# Mutating a minibinder against a Mobiluncus DUF1540 protein

The target was a DUF1540 domain-containing protein from Mobiluncus.

Target sequence: MSTQPVVSDCAVSDCSYNHDGCQATAMTMGTKGCSTFIALPEVGGLGKQAAVGACQKSDCSFNEHLECQASAVKVGGKTGECLTYHQAA

Starting binder sequence: SPDRAFARLVRVLRLAKRAARAMPSVPPVLEELIRALEEVVEEARTSPEARRRVGRMDPIQIMDNQAQRVAERRPASAEELFRQHRRILRAVHQ

Predicted starting complex, target first:
Amino acid sequence: MSTQPVVSDCAVSDCSYNHDGCQATAMTMGTKGCSTFIALPEVGGLGKQAAVGACQKSDCSFNEHLECQASAVKVGGKTGECLTYHQAA
Amino acid sequence: SPDRAFARLVRVLRLAKRAARAMPSVPPVLEELIRALEEVVEEARTSPEARRRVGRMDPIQIMDNQAQRVAERRPASAEELFRQHRRILRAVHQ
Repeated sequence: MSTQPVVSDCAVSDCSYNHDGCQATAMTMGTKGCSTFIALPEVGGLGKQAAVGACQKSDCSFNEHLECQASAVKVGGKTGECLTYHQAA
Repeated sequence: SPDRAFARLVRVLRLAKRAARAMPSVPPVLEELIRALEEVVEEARTSPEARRRVGRMDPIQIMDNQAQRVAERRPASAEELFRQHRRILRAVHQ
């Protein structure tokens, strides 16, 4: 069983999954920011810290076949951007 | 435009079905995800309000939302579900 990195911090305060941290089951980082983001009236998630399920930023040095290899991921509040992103050489 | 966003969602559904047809045995969570996507597509096909809602969302966001809901209903199968979700994402990127 591989250990997917967790979302250690998310600054997107209006996301239904972000209540004391991201509680989606497995979030997806899209090319323009987190694609799991949703603003619904109900609280989302299962009360468990989210894993990074997939990442579409294929030019990131941590990305292997859309799987993040970082130890953890931080999500910024501006666009739900990946603050852990590092462009591969 | 809502019509272009809808077409992209239909393509995501088509690719998900293609991924399932390529397997000798389809995981039940993938079947459930496909059914959830079919319902979203059908609603957007027949309802102007649903079509506009789809138009405001990236189809990857729509699939992700449906995958989260399936995982919440079947937490013991979540790992397999998100493995299949990644297979579909790889196909969308090609």

Every structure here was modelled and every effect on binding predicted, with nothing measured.

## Helices 4 and 5 against the target's loops

The first mutant combined R4L, Q68N and L89V, and according to the prediction it held the target far less well than the starting design, which remained the reference. The binder's R4, in helix 1, had made no lasting contact with the target. Its Q68, in helix 4, had rested against target Y17 and T36 and hydrogen-bonded to the backbone of T25 and A26, while its L89, in helix 5, had only brushed target T28, A54, Q56 and L66. The mutant could not be placed reliably on the target, so there were no new contacts to inspect, and this result alone could not single out a cause.

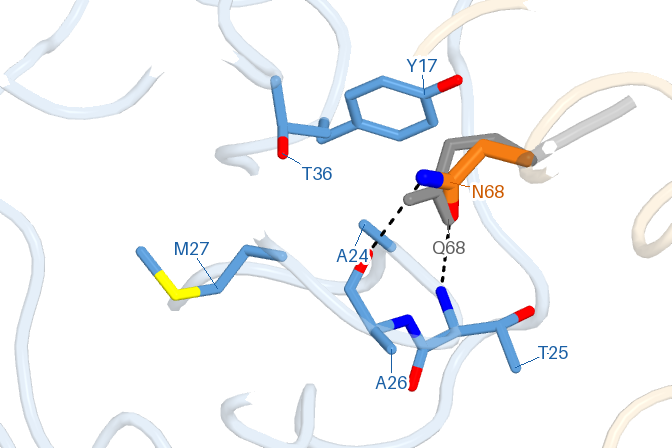
The binder's Q68N mutation near target Y17, T25, A26 and T36, with the old side chain in gray, the new one in orange and the target's residues in blue. Only one of the repeated predictions is pictured each time, with dashes for its possible hydrogen bonds; the text counts only contacts that most of the models share.

In the model, L89V alone appeared to leave the binder much worse at binding the target. Again no dependable complex emerged, so this mutation was enough to cause a large loss without the other two. The leucine's light contacts hardly explained an effect of that size. Valine is shorter, branched at the β-carbon and less comfortable in a helix, so it may have left a gap near target A54 and L66 or unsettled helix 5.

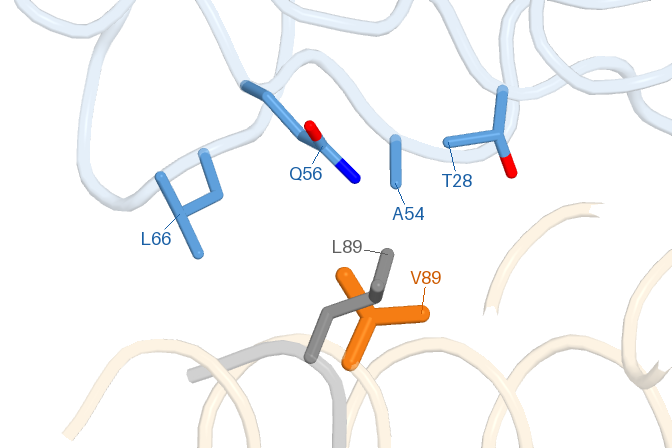
The binder's L89V mutation with target T28, A54, Q56 and L66.

For E72M, the computed result was a loss of binding relative to the reference. The glutamate, on helix 4, had hydrogen-bonded to the backbone of target G45 and lain against L46, whereas the mutant's position on the target was uncertain. Methionine could in principle pack against a leucine, but it is a poor hydrogen-bond acceptor, which suggested that the backbone bond mattered.

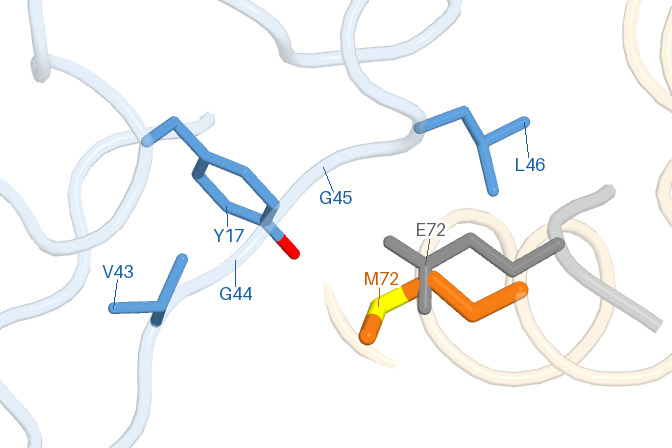
The binder's E72M mutation beside target Y17, G44, G45 and L46.

With I62L, Q68N and E80R made together, predicted binding was better, and this mutant became the reference. Binder positions 62 and 80 had no persistent contact with the target before or after. N68 kept the hydrogen bonds to the backbone of target T25 and A26 but gave up the packing against Y17 and T36, and the binder's E79 came away from target M1. These contacts did not explain the gain, and no single mutation could take the credit. They did show that a shorter amide could reach the same stretch of backbone.

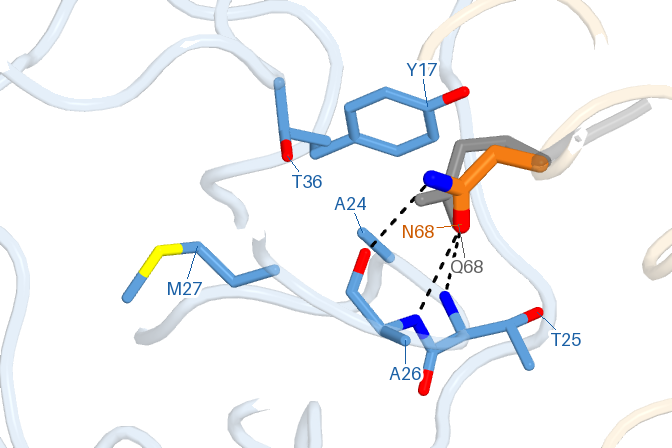
The binder's Q68N mutation with target Y17, T36 and the stretch from A24 to M27.

With I60S, R90Q and H93S, the binder was expected to bind far less tightly. Its R90 had formed a salt bridge with target E67, hydrogen-bonded to the backbone of target H65 and leaned on L66. The binder's I60 had grazed target Q56, and its H93 had grazed Q56 and S58. No trustworthy arrangement was found for the mutant. Removing the positive charge opposite E67 was a plausible cause, but it could not be separated from the effects of the two serines.

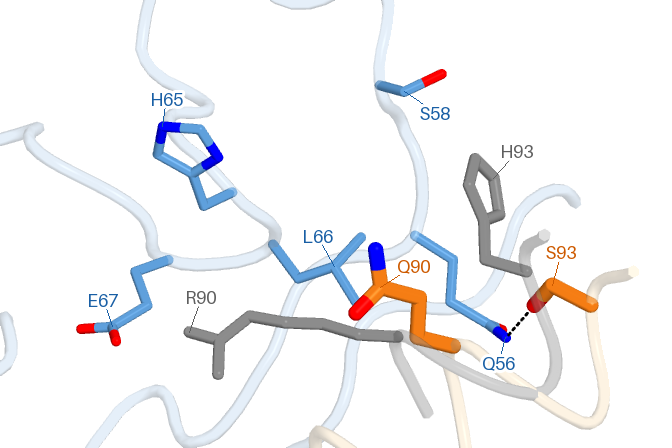
The binder's R90Q and H93S mutations with target Q56, S58, H65, L66 and E67.

## Helix 4 beside target S35 and T36

According to the prediction, D64N made the binder worse at holding the target. The aspartate had hydrogen-bonded to target T28 and T36 and packed against both. The asparagine still touched T28, but it bonded instead to the side chain and backbone of target S35. Further off, the binder's H85 settled against T28, and its R90 lost the salt bridge to target E67. A carboxylate accepts hydrogen bonds on both oxygens, so it probably suited the threonine hydroxyls better than an amide did.

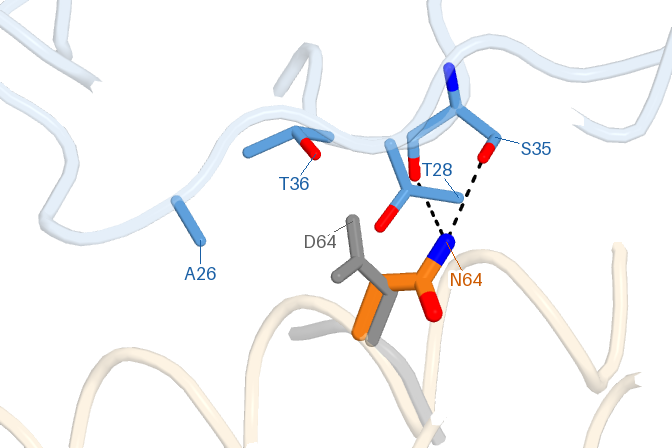
The binder's D64N mutation among target A26, T28, S35 and T36.

One turn earlier in the helix, Q61L appeared in the model to leave the binder much worse at binding. The glutamine had lain against target S35 and hydrogen-bonded to the backbone of F37, while the leucine mutant had no well-defined binding mode. A leucine side chain cannot form hydrogen bonds, and it may have left the backbone of this target loop without a polar partner.

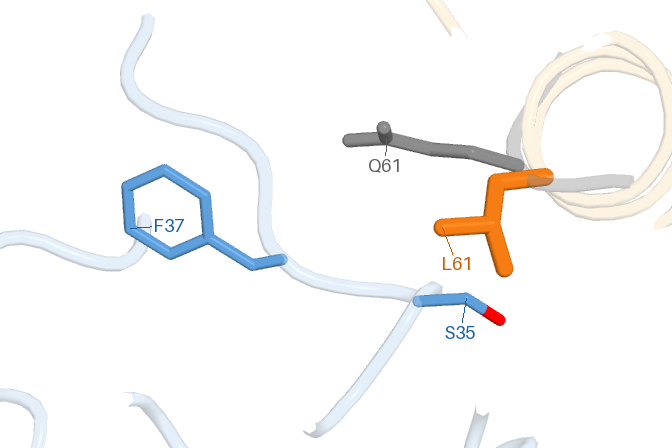
The binder's Q61L mutation by target S35 and F37, with the mutant laid onto the earlier design's pose.

## The arginines and their neighbours on helices 4 and 5

For R86F, the computed result was a large loss relative to the reference. This helix 5 arginine had hydrogen-bonded to the backbone of target G53, packed along G53, A54 and E67, and formed a salt bridge with E67. The phenylalanine mutant could not be positioned with any certainty. An aromatic ring supplies bulk but neither a charge nor a hydrogen-bond donor, so the site seemed to depend on the arginine's polar end.

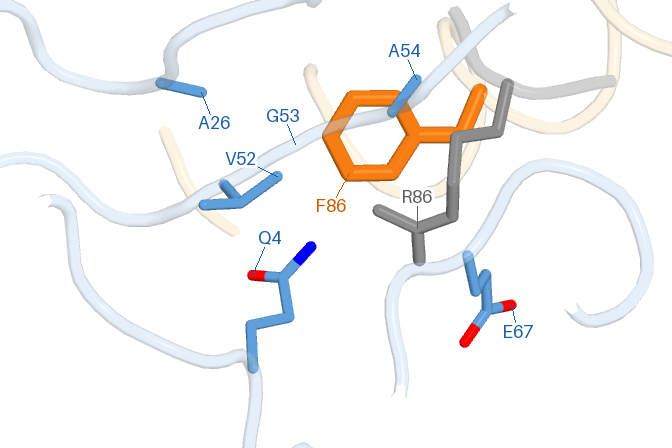
The binder's R86F mutation near target G53, A54 and E67, with the mutant superimposed on the earlier design's pose.

When R69V was made, binding was predicted to be far poorer. The arginine, on helix 4, had only skimmed target L40, and the mutant gave no reliable complex, so the contacts left the loss unexplained. Valine's low helix propensity or the removal of a charge might have been responsible.

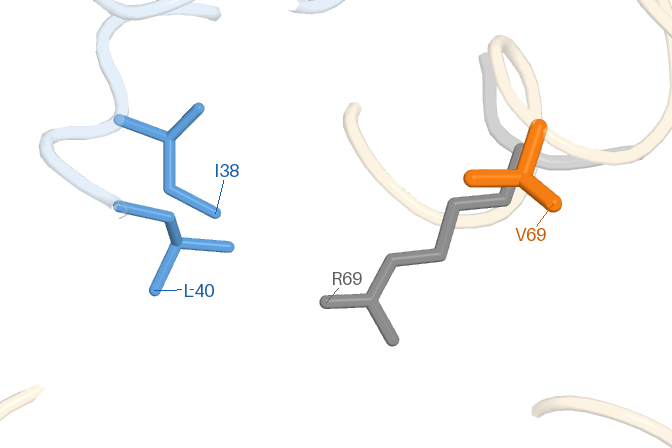
The binder's R69V mutation with target I38 and L40.

With H85Q, on helix 5, the binder was expected to bind less tightly. Histidine and glutamine both made only glancing contact with target T28, so the interface offered no clear reason. The ring may have filled space or supported its neighbours in a way that the more flexible amide could not.

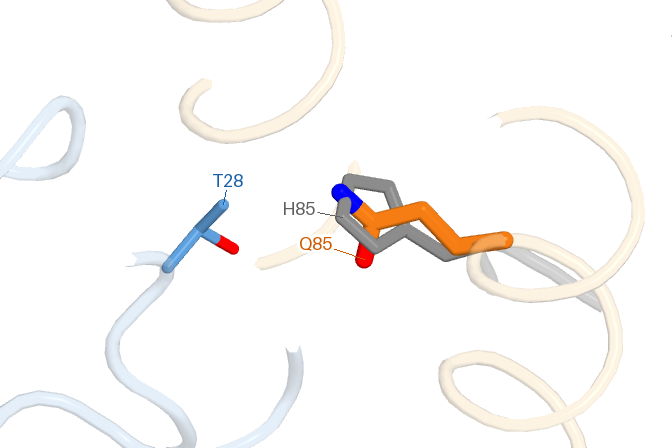
The binder's H85Q mutation next to target T28.

The next mutant carried N65Y, L89D and R90M, which according to the prediction made the binder far worse at holding the target. In the reference, binder N65 had packed against target I38, binder L89 had lain lightly against target A54, L66 and their neighbours, and binder R90 had paired with target E67. The model found no convincing placement for the mutant. Tyrosine added bulk, aspartate put a charge where leucine had been, and methionine could not form the salt bridge. Any of these might have contributed.

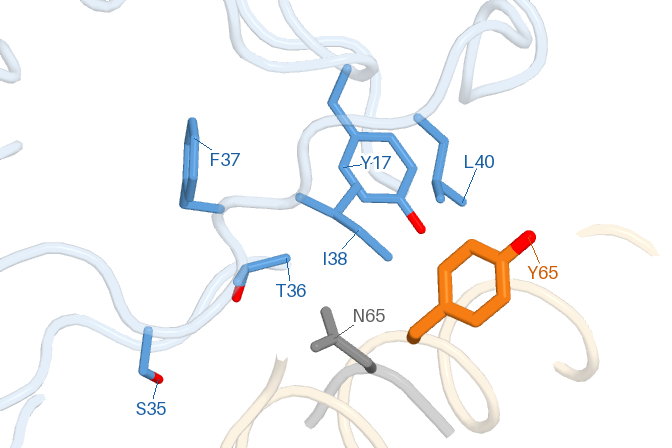
The binder's N65Y mutation with target Y17, T36, F37, I38 and L40.

## Around target T25 and G45

In the model, E72D appeared to leave the binder much worse at binding the target. The aspartate still touched target L46, but it hydrogen-bonded to T25 in place of the G45 backbone. The binder's F82 also lost its packing on target T25, and its R90 lost the salt bridge to target E67. Methionine had offered length without a carboxylate, and aspartate offered a carboxylate without the length, so the position probably needed both to engage G45.

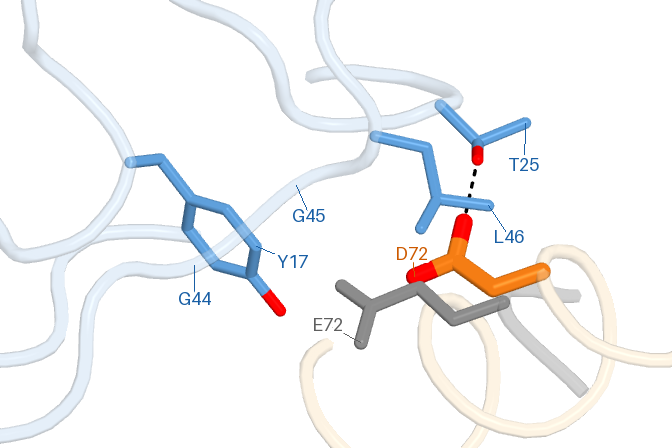
The binder's E72D mutation with target Y17, T25, G45 and L46.

For F82M, the computed result was a large drop in binding from the reference. The ring, on helix 5, had covered target T25 and A26, whereas the methionine mutant did not settle into a credible complex. Both residues are hydrophobic, which suggested that the broad, rigid face of phenylalanine was what suited this patch.

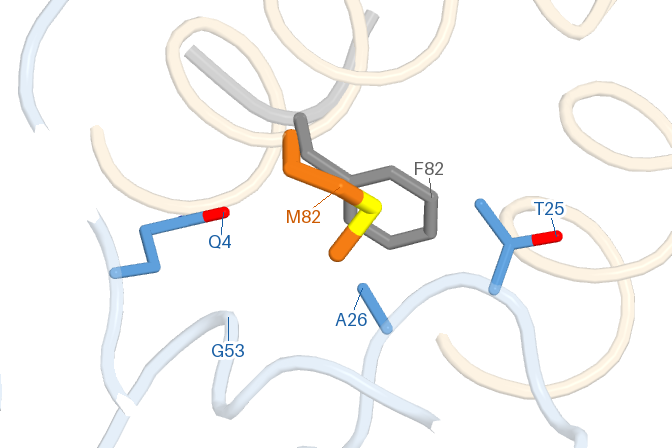
The binder's F82M mutation near target Q4, T25, A26 and G53.

## From target S35 to Q56

When Q61H, A71Y and E79S were made together, predicted binding was far poorer. Binder Q61 had engaged target S35 and F37, binder A71 had sat against target T25, and binder E79 had no stable contact in the reference. The mutant's placement was too uncertain to interpret. A tyrosine could well have crowded the space that alanine had occupied, but none of these three mutations was tested alone.

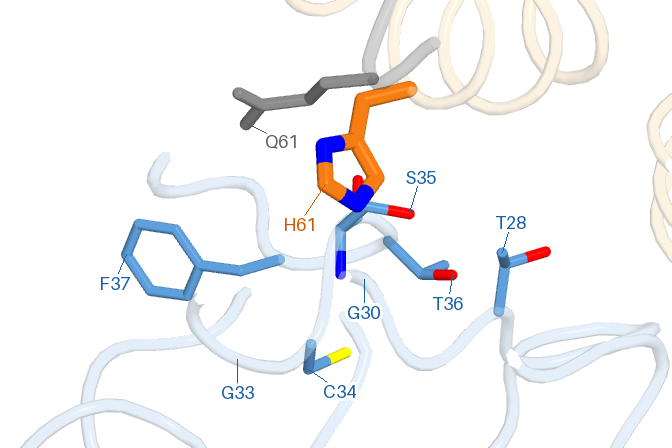
The binder's Q61H mutation near target S35, T36 and F37, with the mutant overlaid on the earlier design's pose.

With Q61T, the binder was expected to bind more tightly, and the mutation was carried into the reference. Threonine kept the packing on target S35 and hydrogen-bonded to that residue's backbone, whereas glutamine had reached to the backbone of F37. Set beside the leucine result, this suggested that the position benefited from a hydrogen bond to the loop, and that a short side chain could supply one while giving up less freedom of movement.

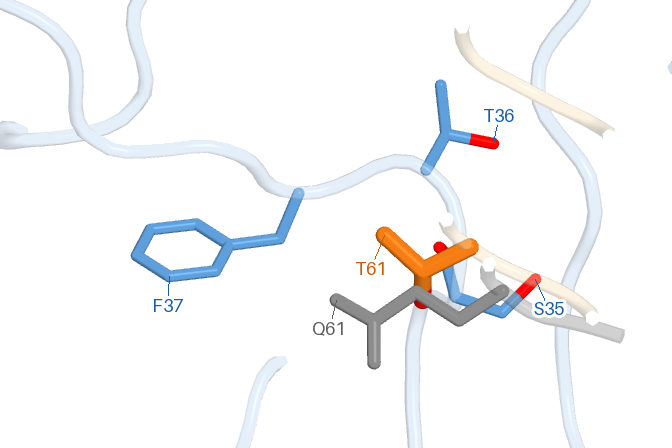
The binder's Q61T mutation with target S35, T36 and F37.

According to the prediction, H93N made the binder far better at holding the target, and it too was kept. The histidine, near the end of helix 5, had only brushed target Q56 and S58, whereas the asparagine formed a hydrogen bond to Q56. Elsewhere, the binder's F82 gained packing against target M1. The compact amide probably turned a loose contact into a defined one and helped to seat the helix.

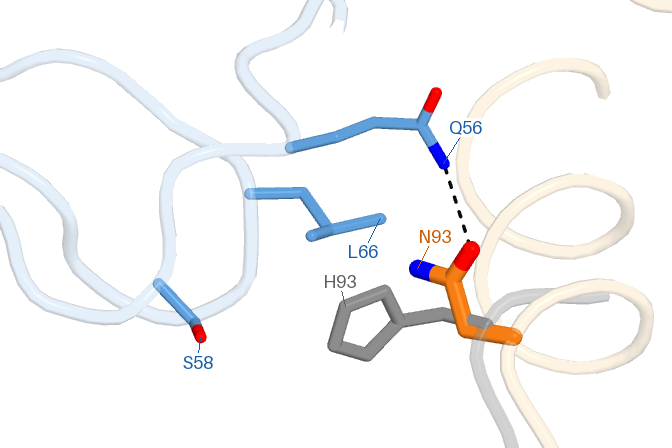
The binder's H93N mutation with target Q56, S58 and L66.

## The whole interface

The best design carried Q61T, I62L, Q68N, E80R and H93N. It was predicted to bind far better than the starting design, and its interface was modelled with confidence.

Final binder sequence: SPDRAFARLVRVLRLAKRAARAMPSVPPVLEELIRALEEVVEEARTSPEARRRVGRMDPITLMDNQANRVAERRPASAERLFRQHRRILRAVNQ

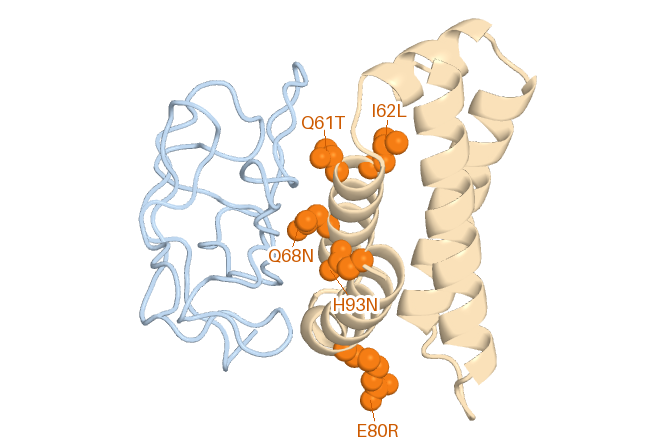
The whole final complex, with the target in pale blue, the binder in pale orange and the side chains that differ from the start as orange spheres.

The predictions favored a binder that met the target's loops with polar side chains of well-matched length, many of them bonding to backbone. On helix 4, that meant a short hydroxyl at 61 for target S35, an aspartate at 64 for target T28, S35 and T36, an amide at 68 for the backbone of target T25 and A26, and a glutamate at 72 to reach target G45. In the final model, the binder's N65 also bonded to target Y17, its M57 and N65 lay against target I38, and its small A71 fitted against target T25.

On helix 5, the predictions favored an aromatic ring at 82 over target M1, T25 and A26, an arginine at 86 for target G53 and E67, a leucine at 89, and an asparagine at 93 for target Q56. The case for the binder's R90 was less clear, since it was never mutated alone and in the final model it only packed against target L66.

The predictions argued against hydrophobic replacements at binder positions 61, 72 and 86, and against neutralizing D64, shortening E72 or trading the ring of F82 for a flexible chain. They also argued against treating the binder's R69, H85 and L89 as free to change: each had made only faint contact with the target, yet the single mutation tried at each lowered predicted binding.